The lone tryptophan of this binding site lay among tyrosines, phenylalanines and leucines on the strands of the target, a DUF1934 domain-containing protein from Paenibacillus. The binder was a 66-residue helical minibinder. All structures and binding changes described here were computed, and none was measured at the bench.

Target sequence: MNHKQHVWIEFDSTQDNEKVSQQMAGEWYIKGKAFYITYEEQTEAGTIRHLLRYEPSELKVMRKGALESEQIYRMHERRQGYYDNRIVKLELQAYTHQLAIRDQYDQVVLGLPSKLPFSLIWEYDLFVGEQATGRFKLRLLLKEATK

Starting binder: MSDADLKKMSMRELQMLLAAVLEEIEEVKRRMERDGDSDEDEEELRELEKFAVRVFRILYMRQQNL

This is the structural model for those sequences.
Amino acid sequence: MNHKQHVWIEFDSTQDNEKVSQQMAGEWYIKGKAFYITYEEQTEAGTIRHLLRYEPSELKVMRKGALESEQIYRMHERRQGYYDNRIVKLELQAYTHQLAIRDQYDQVVLGLPSKLPFSLIWEYDLFVGEQATGRFKLRLLLKEATK
Amino acid sequence: MSDADLKKMSMRELQMLLAAVLEEIEEVKRRMERDGDSDEDEEELRELEKFAVRVFRILYMRQQNL
Repeated sequence: MNHKQHVWIEFDSTQDNEKVSQQMAGEWYIKGKAFYITYEEQTEAGTIRHLLRYEPSELKVMRKGALESEQIYRMHERRQGYYDNRIVKLELQAYTHQLAIRDQYDQVVLGLPSKLPFSLIWEYDLFVGEQATGRFKLRLLLKEATK
Repeated sequence: MSDADLKKMSMRELQMLLAAVLEEIEEVKRRMERDGDSDEDEEELRELEKFAVRVFRILYMRQQNL
């Protein structure tokens, strides 16, 4: 039985020179060789359910609901994904420059983190066909949801 | 249309705009295949593709992009 832990998630994104910061509540659990993060986003078009699966050297990000998408991130690989907003479906590619877990002391974790808090960090170039869309750097800080 | 104007649009309006721009790109491509490439068509295609990327990037950034 996988023990799901309630977490606060601090999301930071730098997109070229534009920074976005958000906070949300979610769940974190370890299953097999991976951990998973789940949370929901409410939008004008409806709910988007997010599922992130991390194992050493690979992050998979899935979204379902008002937006459907999947993207795999692996260090120094250009990986295929898709983006479907129910009106337009696009094939995307992401080339990953960085993928790391850092513990509360800002030290790299080589496997899976065993406790909170920790940060998941990745940086990639995004492509639509052959067209470069931008460079994205993301950080999720997961913290224990007290009480 | 400026990035500021695009950022004021709703998610649905941006989605419809992107769909319309992508359809126009396909029409230009069909015209080029039918009639041969011209400098004017190539420049139009490049401008449309840049605009599509701008619209998509705003859509992508508006959602929690991971």

The binder's second helix lay against target I87 and V88, its third crossed the strands, and its tail reached that tryptophan, W122. Each mutant was built from, and compared with, the best design so far, called the working design.

## F56E

F56E was predicted to bind much more weakly. The phenylalanine, on the third helix, had rested against target Y83, L90, L92, V128 and T133. With glutamate, no reliable bound arrangement emerged, probably because a charge was costly to bury in so greasy a patch.

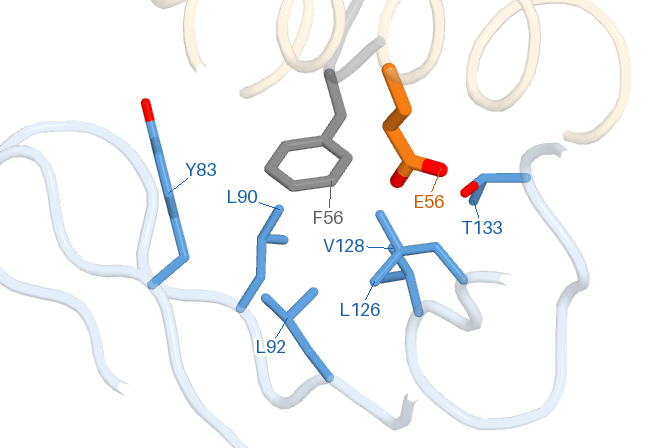
F56E beside target Y83, L90, L92 and V128, with the old side chain gray, the new one orange and target residues blue. Only one of the repeated predictions is pictured each time, with dashes for its possible hydrogen bonds; the text follows the consensus of the predictions, so the two can differ.

## A19H

A19H left predicted binding about the same. On the second helix, histidine settled against target I87 and V88, which alanine had only grazed. The extra contact brought no clear benefit, so alanine stayed.

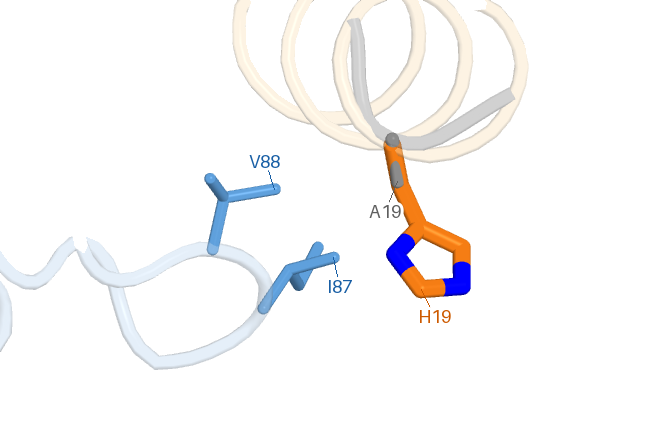
A19H with target I87 and V88.

## N65A

The N65A mutant was predicted to bind more tightly and became the working design. In the tail, asparagine had hardly reached target F11 and L138. Alanine packed against target F136, and its backbone hydrogen-bonded to target Y124. Binder Q63 also gained a backbone hydrogen bond to target R63, although binder R57 lost its salt bridge to target D16. A small nonpolar side chain may have let the tail seat more closely.

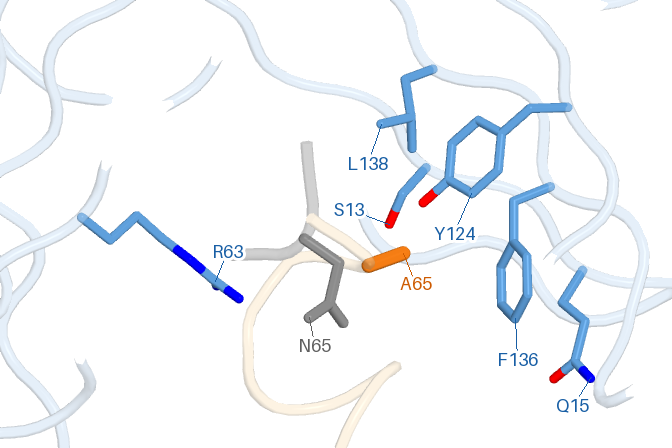
N65A with target Y124, F136 and L138.

## M16L

Predicted binding was essentially unchanged by M16L, which was not kept. Both side chains leaned on target I87 from the second helix, suggesting that either hydrophobic shape would do.

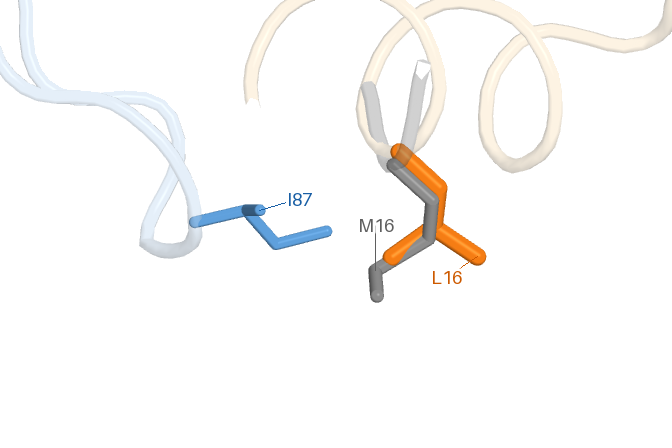
M16L with target I87.

## Q63D

With Q63D, the binder was predicted to bind more weakly. At the end of the third helix, aspartate preserved glutamine's contacts with target R63, L67 and Y83. Elsewhere, the salt bridge from binder R57 returned, but the tail lost hydrogen bonds to target Y39 and Y124, and binder E49 lost its bond to target Q131. The cost may have come from these indirect shifts.

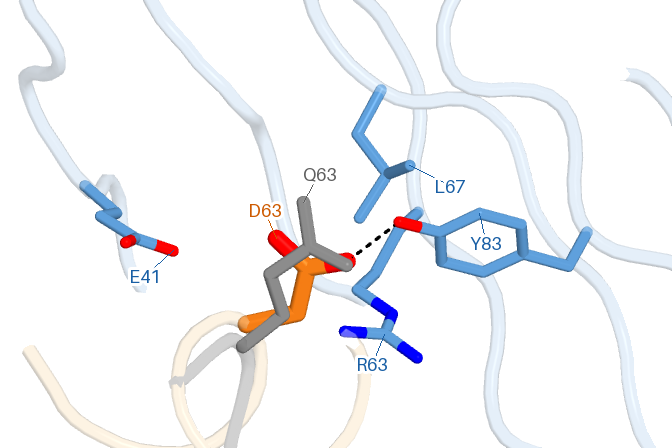
Q63D with target R63, L67 and Y83.

## K7N

K7N made no appreciable difference to predicted binding. The first helix lost its salt bridge to target E18, and asparagine found no lasting partner. That ion pair appeared dispensable, though lysine remained in the working design.

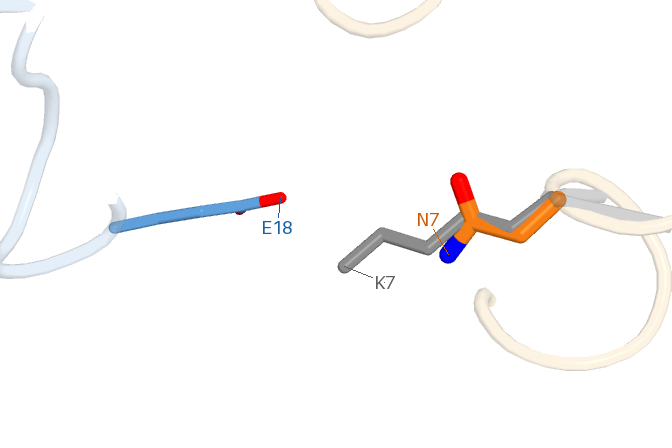
K7N with target E18.

## V53T and Q63D

Together, V53T and Q63D were predicted to bind much more weakly. Threonine, on the third helix, still touched target T133, and aspartate again kept glutamine's partners, while binder Q64 lost contacts with target Q22 and Y39. The drop exceeded that of Q63D alone, suggesting that a hydroxyl at position 53 added a penalty in this background, though the local contacts did not show why.

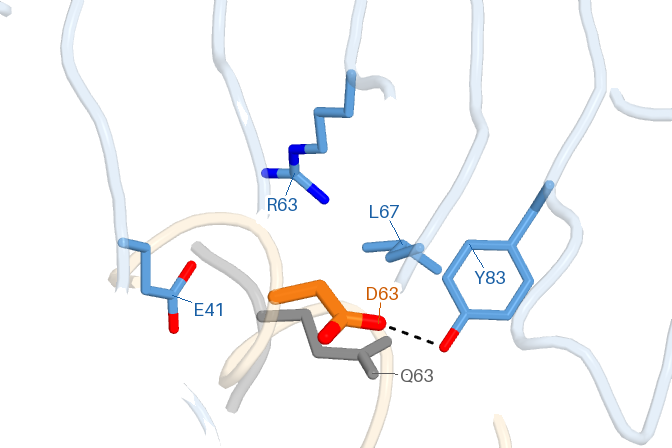
Q63D, from the double mutant, with target R63, L67 and Y83.

## A65D

A65D was predicted to bind far more weakly. The residue left target Y124 and F136 for V20 and a backbone hydrogen bond to target Q22, and binder Y60 no longer packed against target Y124. Like the original asparagine, aspartate was larger and more polar than alanine, and its charge probably made the aromatic surroundings still less suitable.

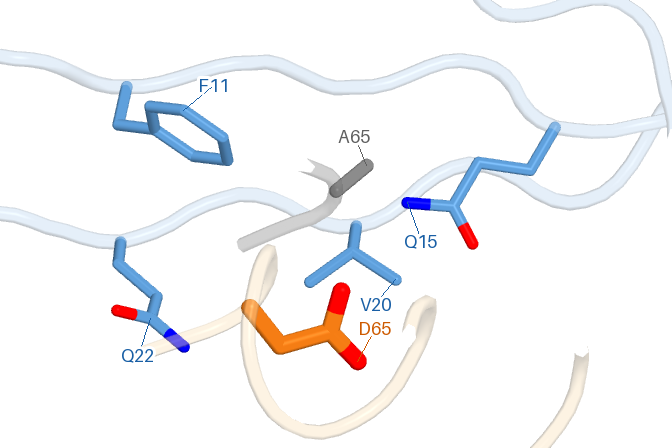
A65D with target V20 and Q22, with the old binder laid onto the new pose.

## E49Q

The prediction for E49Q was about level with the working design, so glutamate stayed. Its hydrogen bond from the third helix to target Q131 gave way to a glancing contact, implying that the bond contributed little.

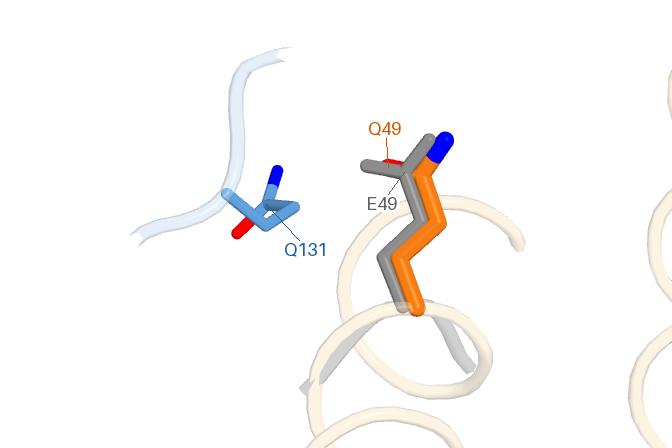
E49Q with target Q131.

## M11Q and Q63Y

The pair M11Q and Q63Y was predicted to bind much more weakly. On the second helix, Q11 reproduced methionine's contacts with target E44. Y63 packed against target T43, I48 and L67 but gave up the hydrogen bonds to target R63 and Y83, and binder A65 lost its own to target Y124. The bulky ring may have displaced the tail, but neither replacement was tested alone.

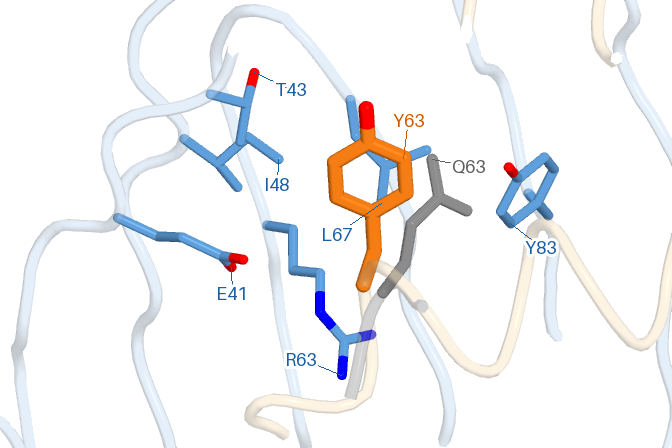
Q63Y with target T43, I48, R63, L67 and Y83.

## L66W

For L66W, the prediction was weaker binding. The terminal leucine had nestled among target F11, V61, R63, W122 and L138. Tryptophan gained a backbone hydrogen bond to target Y73 but lost target V61 and R63, while binder Q63 and Q64 each lost hydrogen bonding. The indole was plausibly too large to fit without disturbing its neighbours.

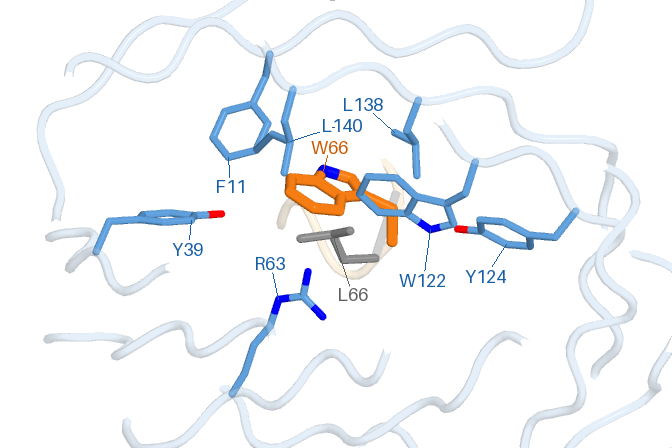
L66W with target F11, R63, W122 and L138.

## R57Y

R57Y was predicted to bind much more weakly. On the third helix, arginine had touched target Q15 and T133 and hydrogen-bonded to the latter's backbone. Tyrosine traded that bond for one to target D16 and added packing against target F136, yet binder Y60 and Q63 lost contacts. A rigid, uncharged ring seemed a poor substitute for a flexible cation beside target D16.

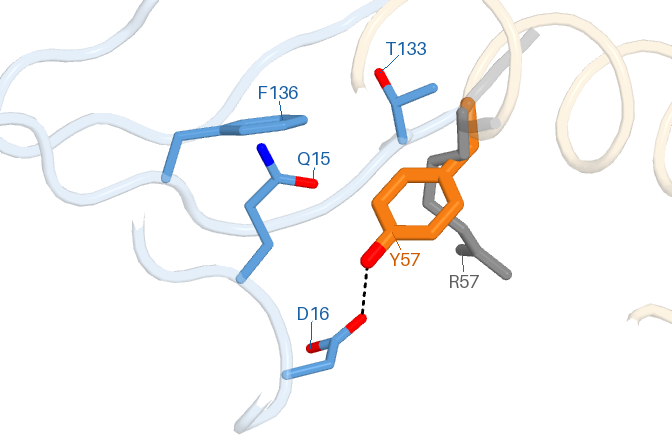
R57Y with target Q15, D16, T133 and F136.

## L59R and Y60D

Combining L59R with Y60D gave a mutant predicted to bind far more weakly. On the third helix, L59 had only brushed target Y83 and N85, whereas Y60 had packed against target Y124, L126 and F136 and hydrogen-bonded to Y124. No dependable complex was obtained. Exchanging that ring for a charge was the likelier cause, though the replacements were not separated.

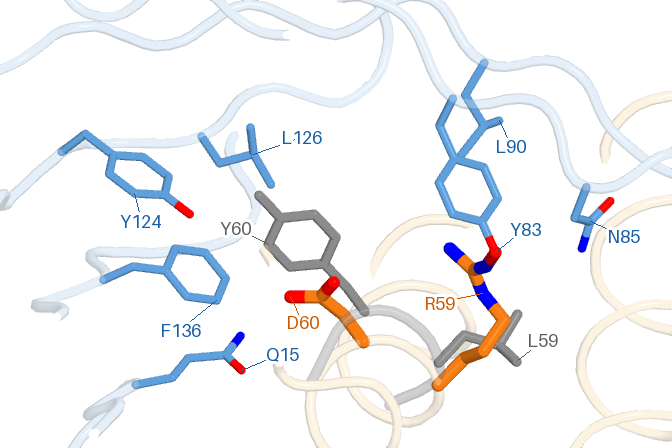
L59R and Y60D with target Y83, N85, Y124, L126 and F136.

## Y60W

Y60W was predicted to bind more tightly and was carried forward. Tryptophan retained the hydrogen bond to target Y124 and the packing against target L126 and F136, and it extended to target Y83 and L92. The larger ring probably filled this hydrophobic hollow better while still offering a hydrogen-bond donor.

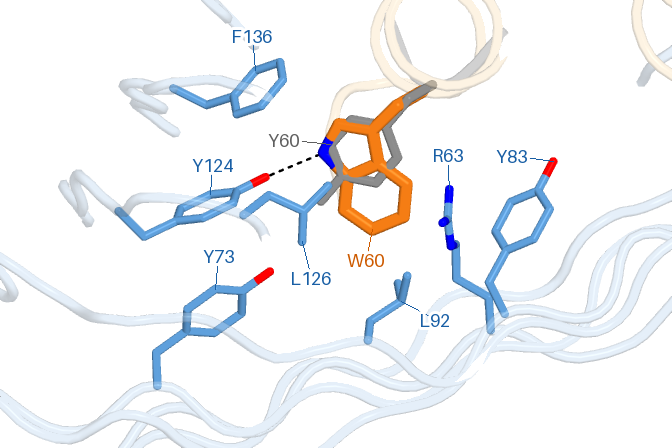
Y60W with target Y83, L92, Y124, L126 and F136.

## Q64I

The Q64I mutant was predicted to bind more weakly. At the start of the tail, glutamine had touched target F11 and hydrogen-bonded to target Q22, Y39 and H50. Isoleucine instead met target E41, through packing and a backbone hydrogen bond, and binder Q63 lost its hydrogen bonds. A hydrocarbon side chain could not replace the amide's polar network, which likely explained the decline.

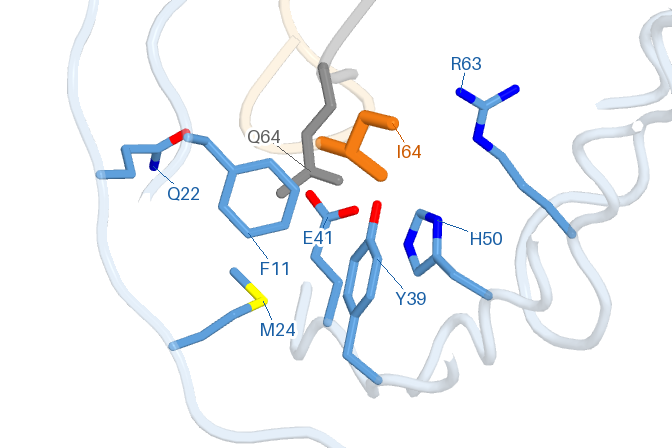
Q64I with target Q22, Y39, E41 and H50.

## R57K and M61V

R57K with M61V was predicted to bind more tightly, and both entered the working design. Lysine gave up arginine's bond to the target T133 backbone, but formed a salt bridge with target D16 and packed against target T133 and F136. A helical turn away, valine kept methionine's contact with target Q15 and released F136. The smaller residue may have made room for lysine, so neither could be credited alone.

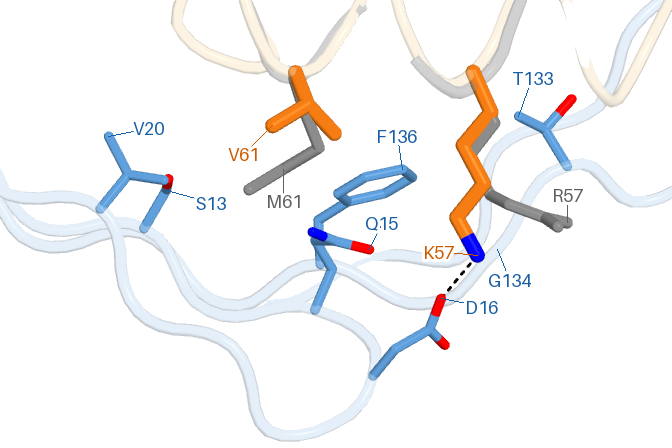
R57K and M61V with target Q15, D16, T133 and F136.

## K57M

K57M was predicted to bind more weakly. Methionine still packed against target T133 and F136 and added target Q15, but the salt bridge to target D16 vanished, as did binder V61's contact with that glutamine. With the two side chains similar in size, the result pointed to the value of the positive charge.

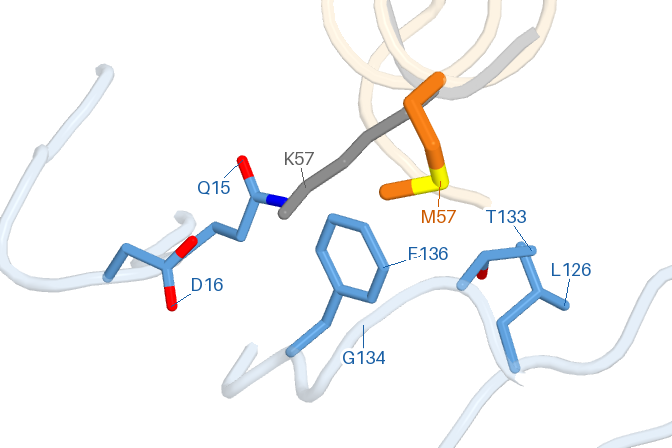
K57M with target Q15, D16, T133 and F136.

## What the target wanted

The best design carried R57K, Y60W, M61V and N65A, and was predicted to bind much more tightly than the starting binder, with a confidently modelled interface.

Final binder: MSDADLKKMSMRELQMLLAAVLEEIEEVKRRMERDGDSDEDEEELRELEKFAVRVFKILWVRQQAL

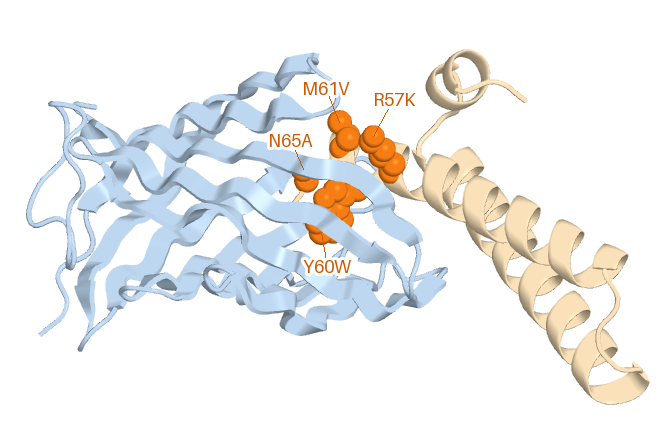
The whole final complex, with the target pale blue, the binder pale orange and side chains that differ from the start as orange spheres.

The predictions favored an aromatic core on the binder's third helix: phenylalanine at 56 against target Y83, L90 and L92, and tryptophan at 60 reaching target Y124, L126 and F136. Beside it, they favored lysine at 57 facing target D16, paired with valine at 61, and valine over threonine at 53. Toward the tail, they preferred hydrogen-bonding glutamines at 63 and 64, a small alanine at 65, and leucine at 66 against target W122.

Binder positions 7, 16, 19 and 49 tolerated the replacements tried. Predicted binding suffered in mutants with acidic residues at 56, 60, 63 or 65, uncharged residues at 57, isoleucine at 64, or bulky rings at 63 or 66.